Substitutions at the interface of an antibody Fv with a DUF5348 domain-containing protein

The surface that this antibody Fv covers on its target, a DUF5348 domain-containing protein from Bacillales, consists mainly of strands and adjoining loops, with aromatic and aliphatic side chains lying among charged ones.

Target sequence: MTIYQEMIYDDDSDRWIVDFNGRFYGLHCGETFELAIGKTAIPCRIELDSVWYIVLQGIRFNLRKQDTYRIII

Starting Fv: VH: EVQLVESGGGLVQPGGSLRLSCAASGYTGIGDLENWVRQAPGKGLEWVGDITARKEEANYNQNFKDRFTISRDKSKNTAYLQMNSLRAEDTAVYYCARWVFFPKSDEIRAYWGQGTLVTVSS VL: DIQMTQSPSSLSASVGDRVTITCRASESNYNIRFNDINWFQQKPGKAPKLLIYSADKLESGVPSRFSGSGSGTDFTLTISSLQPEDFATYYCHQFYGDKQAFGQGTKVEIK

Predicted starting complex, target first:
């Protein structure tokens, strides 16, 4: 059984945080997880330069602060 | 600083109902878990359940799920524990407690109320 | 359901002794990002107080004689030099999925 978590942006801490049923965890640069895209989950790594982004199969995707992402971590 | 005050405890007969309140004041961080924890006389702590601040989803110790309901009123910064079909073994001090998460520092803080006594007796 | 078993259930020790309390979870929490074991202290007639969070992190204002360790299913709270004010009952606690659980408690008595 695959359990997905939601990843959201927290303005106060300038961190992407993961919601584990109300218990929050702040992601650090270099951490890896799988991003849910459609029916699949794809490995990626979160990083920060001028904006927060992920590296997914060698491709950079800038995270949108207003979006909620589903992940396996 | 968060302060929690329970109210609504008292004497109730078996089979009865009671609603406890937990009023909170002060600053709270994100991702608060608002908990109910009970302690029967001379016994240990027992987690009853919680409600999440972000999704307002209640989670329960399975032993209570069919009799107890946790809710909150955001406008009053107050959580509630509705207890139905009460039994003698539900006699306990009931605490509200709040786990507050600080993602920037990976810190957890815990705040507790003073507890309110519920006595279930004929 | 997750069960937390503490050992011992009670102990008596002298001021200055090293005290060790163990906590065993019936199932391992395999989220590698954090250990979700916490330790609470409760003195008679008072609400509990958080001492240790995330297995080994000391809460602000807690004396450095308290420490936590462990991983997987086995966790330990240690008081390096017991003081008179450490008379209390100690509880381990775990987040596990959408549930939480407390151990049954360890009562520490000072001779």
């Amino acid at each position: 059984m695959t359990i997905y978590q939601e990843m959201i942006y927290d303005d106060d801490s300038d961190r992407w945080i993961v919601d584990f049923n109300g218990r929050f965890y702040g992601l650090h640069c270099g951490e890896t997880f799988e991003l849910a895209i459609g029916k699949t989950a794809i490995p990626c790594r979160i990083e920060l330069d001028s904006v927060w982004y992920i590296v997914l199969q060698g491709i950079r995707f800038n995270l949108r602060k207003q979006d909620t992402y589903r992940i396996i971590i | 600083e968060v302060q929690l005050v329970e109210s609504g405890g008292g004497l109730v007969q078996p089979g009865g109902s009671l609603r406890l309140s937990c009023a909170a004041s002060g600053y709270t961080g994100i991702g608060d878990l608002e908990n109910w924890v009970r302690q029967a006389p001379g016994k240990g702590l027992e987690w009853v359940g919680d409600i999440t601040a972000r999704k307002e989803e209640a989670n329960y110790n399975q032993n209570f799920k069919d009799r107890f309901t946790i809710s909150r009123d955001k406008s009053k910064n107050t959580a509630y524990l509705q207890m139905n079909s009460l039994r003698a073994e539900d006699t306990a001090v009931y605490y509200c407690a709040r786990w507050v998460f600080f993602p920037k520092s990976d810190e957890i803080r815990a705040y507790w109320g003073q507890g309110t006594l519920v006595t279930v007796s004929s | 359901d997750i069960q937390m078993t503490q050992s011992p259930s009670s102990l008596s020790a002298s001021v200055g002794d090293r005290v060790t309390i163990t906590c065993r979870a019936s199932e391992s929490n395999y989220n590698i990002r954090f250990n979700d074991i916490n330790w609470f202290q409760q003195k008679p007639g008072k609400a509990p107080k958080l001492l240790i969070y995330s297995a080994d992190k000391l809460e602000s204002g807690v004396p450095s004689r308290f420490s936590g360790s462990g991983s997987g299913t086995d966790f330990t709270l240690t008081i390096s030099s017991l003081q008179p004010e450490d008379f209390a009952t100690y509880y381990c606690h775990q987040f596990y999925g959408d549930k939480q659980a407390f151990g049954q408690g360890t009562k520490v008595e000072i001779k």

Numbering is sequential along each chain and follows no antibody scheme. Binding was never measured, and all structures and outcomes here are computed predictions. Each mutant is made from, and compared with, the best design so far, called the incumbent.

(1) According to the structural model, light Tyr96Lys increases binding, and the mutant becomes the incumbent. Neither residue at this CDR-L3 position keeps in contact with the target, so the contacts do not explain the gain.

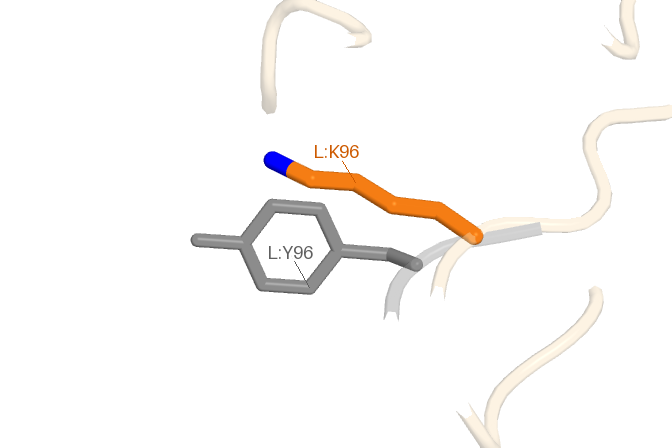
Light Tyr96Lys, with the old side chain in gray and the new in orange; target residues, blue in the close-ups, are too distant to appear here. Each close-up shows one of several predicted models, with close polar atoms joined by dashes; the discussion ignores those that don't recur across predictions.

(2) The modelled interface after light Arg33Tyr is plausibly less stable. In CDR-L1, the arginine lies against target Tyr25 and Ile73, forms a salt bridge with target Glu31 and hydrogen-bonds to the backbone of target Thr32. Tyrosine keeps the packing and adds target Phe20, but gives up the polar interactions, which seem to be worth more. Arginine stays.

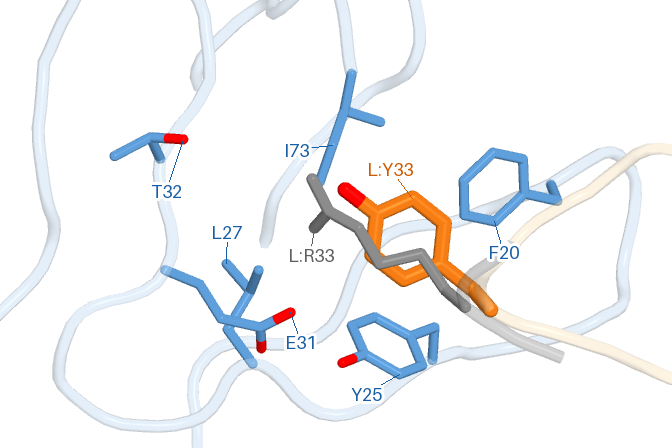
Light Arg33Tyr among target Phe20, Tyr25, Glu31, Thr32 and Ile73.

(3) The light Phe95Trp mutant is predicted to be a weaker binder than the incumbent and is set aside. Either ring at this CDR-L3 position rests on target Arg23, but the Fv now sits differently on the target. The larger indole may be hard to accommodate in this sequence background.

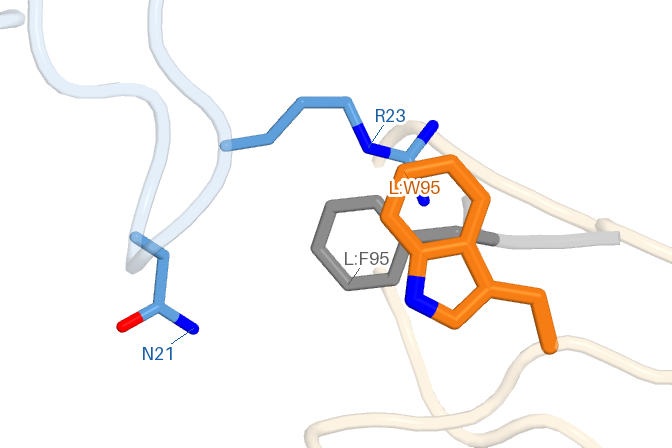
Light Phe95Trp beside target Asn21 and Arg23.

(4) Predicted binding after heavy Pro103Phe is weaker, so proline remains. In CDR-H3, proline lies against target Ile17. Phenylalanine, in an altered binding orientation, instead meets target Phe20, Tyr25 and Ile73, with a main-chain hydrogen bond to target Gly26. These contacts apparently do not compensate for the loss of the original arrangement.

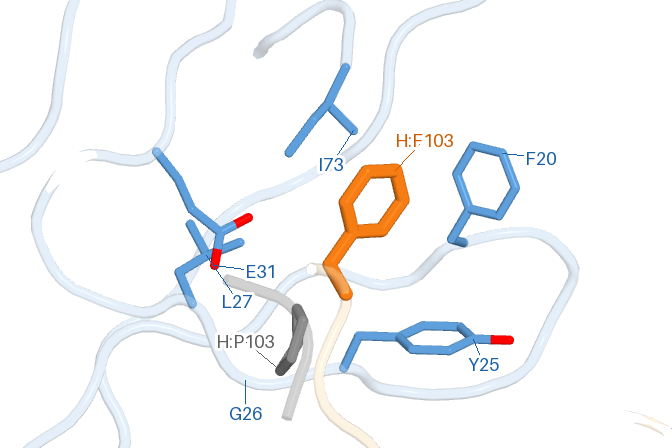
Heavy Pro103Phe near target Phe20, Tyr25, Gly26 and Ile73, with the earlier binder superposed on the new pose.

(5) Light Phe34Tyr is computed to be strongly unfavorable for binding and is discarded. The CDR-L1 phenylalanine nestles against target Phe20, Arg23 and Tyr25, whereas tyrosine finds no lasting contact. Heavy Leu33 also leaves target Gly22, while heavy Ile30 reaches target Ile17. The added hydroxyl may lack room or a hydrogen-bonding partner at this site.

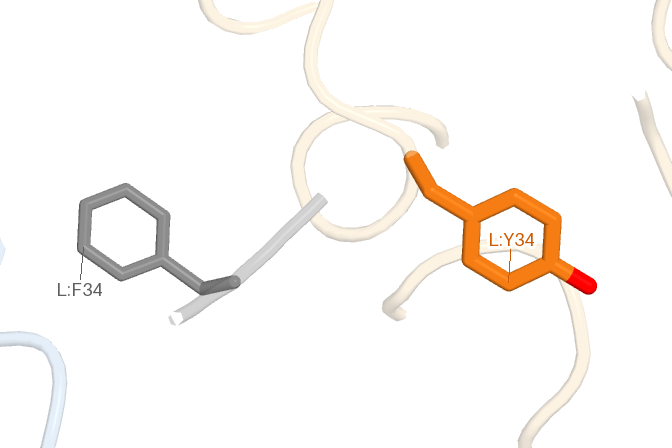
Light Phe34Tyr, with the earlier binder superposed on the new pose and no target residue near enough to draw.

(6) If the binder takes on heavy Arg54Asn, its engagement with the target is expected to be severely impaired. This CDR-H2 arginine forms salt bridges with target Glu6 and Asp19 and lies across target Ile8 and Phe24. With asparagine, the Fv cannot be placed reliably, perhaps because a short, neutral amide cannot span the carboxylates. The incumbent stands.

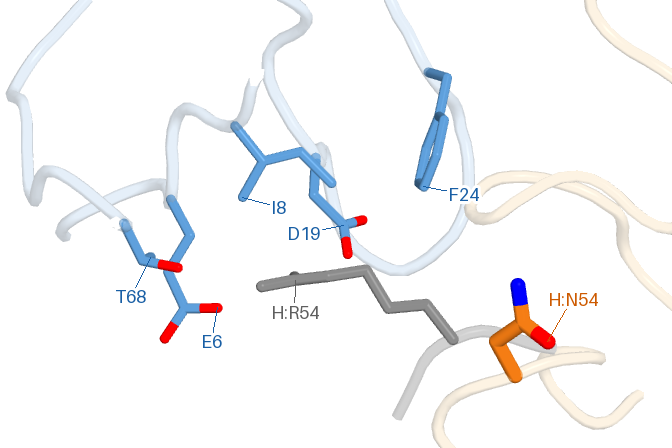
Heavy Arg54Asn, superposed on the earlier pose, near target Glu6, Ile8, Asp19 and Phe24.

(7) According to the structural model, heavy Pro103Ser decreases binding, and it is not retained. Serine exchanges packing against target Ile17 for a hydrogen bond to target Asp10. Since both a large aromatic and a small polar residue fall short, proline may contribute a compact nonpolar surface together with a restrained loop backbone.

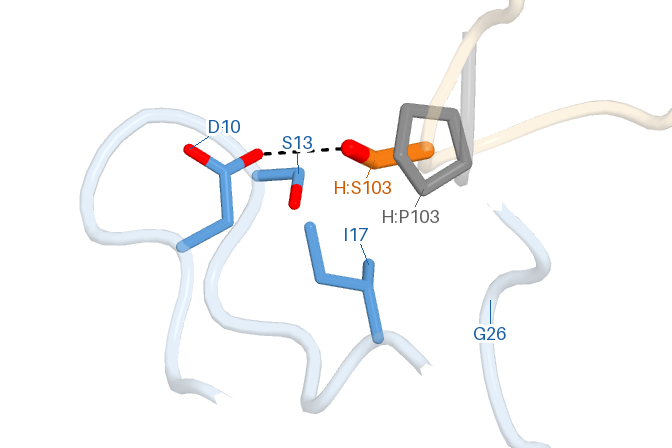
Heavy Pro103Ser with target Asp10, Ser13, Ile17 and Gly26.

(8) After heavy Asp32Val + Arg54Leu + Lys104His, the predicted interface is less stable, and the incumbent is unchanged. Valine loses the aspartate's glancing contact with target Gly22, and histidine rests on target Ser13 as lysine does. Leucine keeps target Phe24 but loses target Ile8 and the salt bridges to target Glu6 and Asp19. The lost charge pairing is a plausible cause, although the substitutions are not separated.

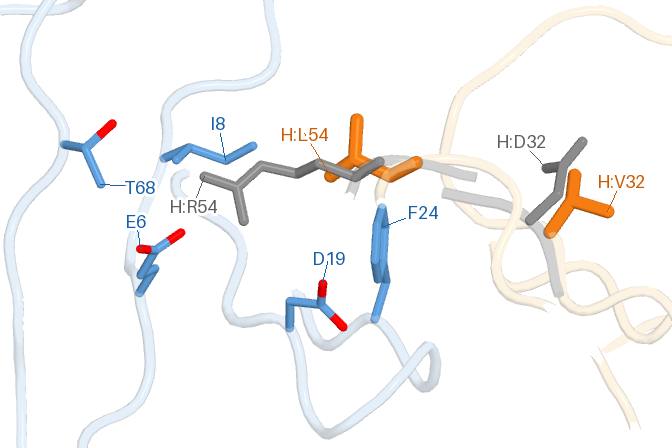
Heavy Arg54Leu + Asp32Val with target Glu6, Ile8, Asp19 and Phe24.

(9) The light Arg33Gln mutant is modelled as a far weaker binder than the incumbent and is dropped. Its position on the target is too uncertain to assign contacts. Glutamine can donate hydrogen bonds but, like tyrosine, has no charge for target Glu31, and it probably offers less surface to target Tyr25 and Ile73.

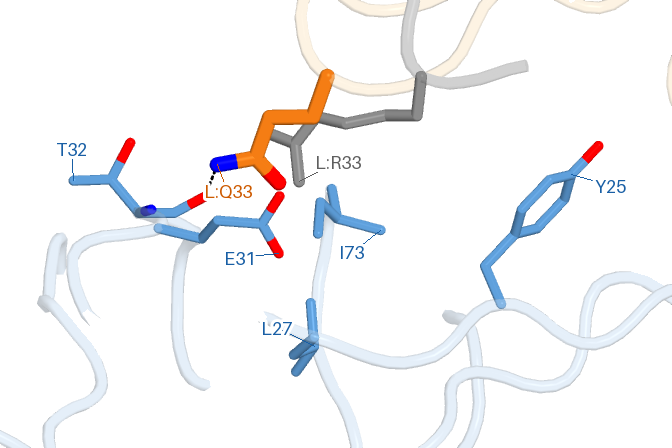
Light Arg33Gln with target Tyr25, Glu31, Thr32 and Ile73.

(10) Computed binding after heavy Asp32Tyr is stronger, and the substitution joins light Lys96 in the incumbent. Both residues at this CDR-H1 position merely graze target Gly22, so the contacts leave the gain unexplained. Removing a negative charge near a partly acidic surface may help.

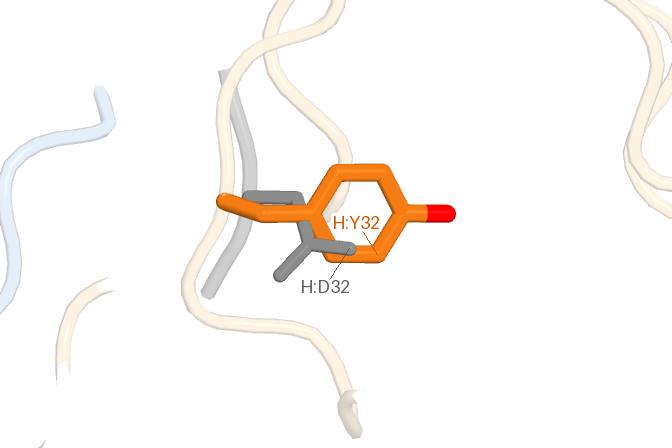
Heavy Asp32Tyr, with no target residue within drawing distance.

(11) Heavy Gly31Phe + light Phe95Trp + light Asp98Thr is predicted to be favorable for binding, and all three are carried forward. Where glycine in CDR-H1 only brushes target Phe24, phenylalanine covers target Ile8, Asp10, Ile17 and Phe24. Tryptophan adds target Gly22 to the contact with target Arg23, and threonine settles against target Asn21, which the incumbent's aspartate scarcely reaches. Heavy Phe101 trades target Arg23 for target Ile17 and Tyr25, and the backbone of heavy Pro103 hydrogen-bonds to target Arg15. Heavy Ile30 and Leu33 release target Phe24 and Gly22, respectively. Covering a largely hydrophobic patch is an attractive explanation, but no single substitution can be credited. The tryptophan, unfavorable alone in mutant 3, may be helpful here or simply tolerated.

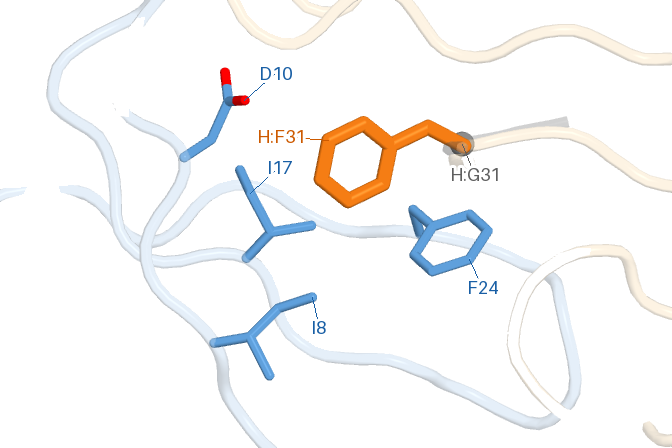
Heavy Gly31Phe with target Ile8, Asp10, Ile17 and Phe24.

(12) If the binder takes on heavy Arg54Ser + light Arg33Ile + light Trp95Tyr, its predicted engagement is greatly impaired, and the incumbent holds. Serine only skims target Asp19 and Phe24, isoleucine retains target Tyr25 and Ile73, and tyrosine keeps target Arg23 but not Gly22. Heavy Phe31 loses target Ile8, heavy Phe101 returns from target Ile17 and Tyr25 to Arg23, and heavy Asp106 gains a hydrogen bond to target His28. The loss of the arginines' salt bridges probably contributes, in keeping with the single substitutions at those positions.

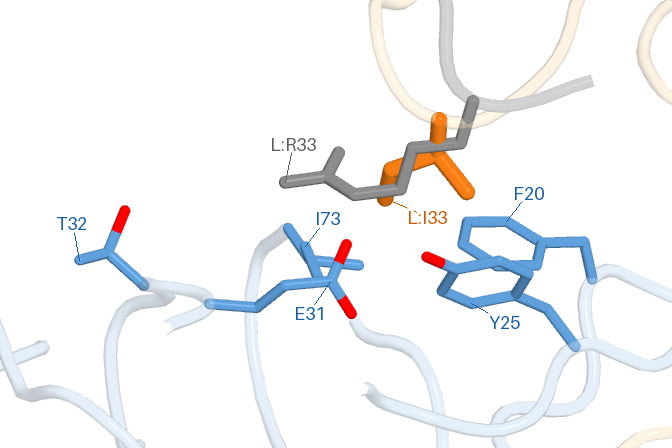
Light Arg33Ile with target Phe20, Tyr25, Glu31, Thr32 and Ile73.

(13) In the structural model, heavy Phe31Tyr + Tyr32Pro + Phe101Leu decreases binding and is not adopted. The new tyrosine keeps the hydrophobic contacts but loses target Asp10, and proline gives up a marginal contact with target Phe24. In CDR-H3, leucine holds target Phe24 but not Ile17 or Tyr25. Heavy Asp106 loses its salt bridge to target Arg15, while new contacts include a hydrogen bond from heavy Tyr27 to target Asp12. Reduced aromatic coverage or a constrained CDR-H1 could each be responsible.

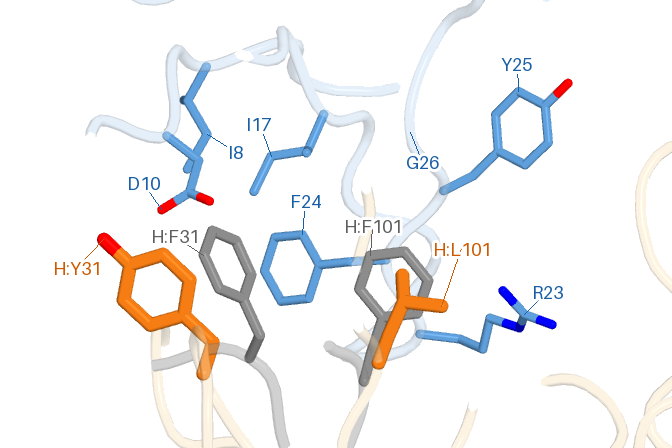
Heavy Phe31Tyr + Phe101Leu with target Ile8, Asp10, Ile17, Phe24 and Tyr25.

(14) The interface after heavy Thr52Ile + heavy Pro103Val + light Ser54His is computed to be much less stable, so none is kept. Isoleucine in CDR-H2 extends the contact with target Gly22 to target Asn21 and Phe24, and histidine in CDR-L2, like serine, hardly meets target Arg23. Valine keeps target Ile17 and adds Phe24, but loses target Asp10 and the backbone hydrogen bond to target Arg15. Heavy Phe101 again leaves target Ile17 and Tyr25 for Arg23, and the heavy Asp106 salt bridge breaks. This suggests a disturbed CDR-H3, although valine cannot be singled out.

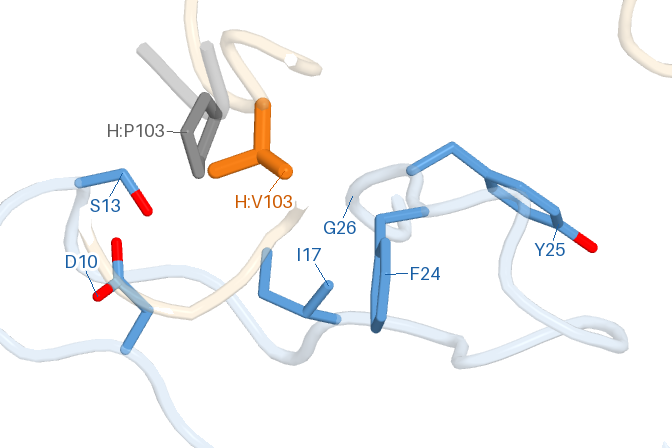
Heavy Pro103Val with target Asp10, Ser13, Ile17 and Phe24.

(15) The heavy Arg54Gly + heavy Asp106Ser + light Asp36Glu mutant is predicted to be a far weaker binder than the incumbent and is rejected. No dependable binding orientation emerges. Glycine removes the side chain that pairs with target Glu6 and Asp19, serine removes the charge facing target Arg15, and glutamate lengthens the CDR-L1 partner of target Arg23. Any of these might unsettle the complex.

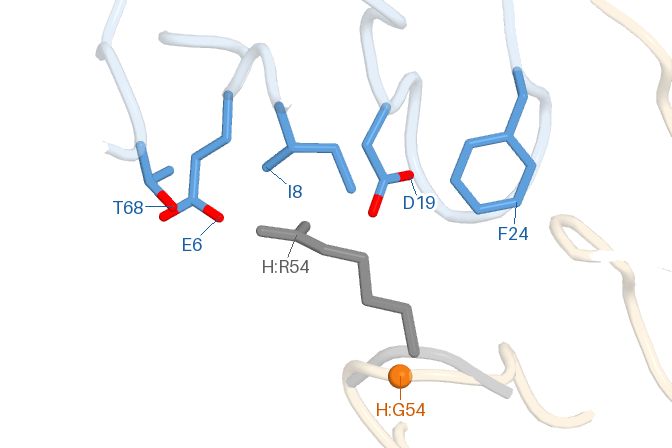
Heavy Arg54Gly, superposed on the earlier pose, near target Glu6, Ile8, Asp19 and Phe24.

The best design overall is mutant 11, which carries heavy Gly31Phe + Asp32Tyr and light Phe95Trp + Tyr96Lys + Asp98Thr. It is predicted to bind far better than the starting Fv, and its interface is modelled with confidence.

Final Fv: VH: EVQLVESGGGLVQPGGSLRLSCAASGYTGIFYLENWVRQAPGKGLEWVGDITARKEEANYNQNFKDRFTISRDKSKNTAYLQMNSLRAEDTAVYYCARWVFFPKSDEIRAYWGQGTLVTVSS VL: DIQMTQSPSSLSASVGDRVTITCRASESNYNIRFNDINWFQQKPGKAPKLLIYSADKLESGVPSRFSGSGSGTDFTLTISSLQPEDFATYYCHQWKGTKQAFGQGTKVEIK

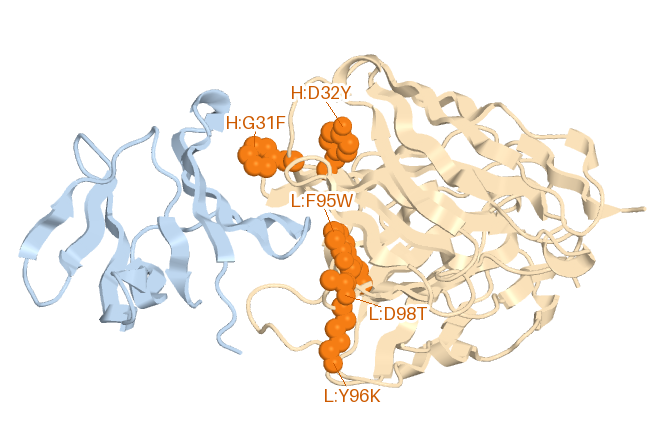
The final complex, with the target in pale blue, the binder in pale orange and side chains that differ from the start as orange spheres.

The predictions favor a binder that combines charge pairing with nonpolar packing. The clearest preferences are for arginine at heavy 54, facing target Glu6 and Asp19; arginine at light 33, facing target Glu31; phenylalanine at light 34, against target Phe20, Arg23 and Tyr25; and proline at heavy 103, over target Ile17. Combined substitutions give less direct support to phenylalanines at heavy 31 and 101 around target Ile17 and Phe24, to aspartates at heavy 106 and light 36 opposite target Arg15 and Arg23, and to light Trp95 and Thr98 in the company of heavy Phe31. Heavy Tyr32 and light Lys96 are favored despite little or no direct contact. The predictions argue against neutralizing either arginine, adding a hydroxyl to light Phe34 or replacing heavy Pro103, even where the replacement makes new contacts of its own.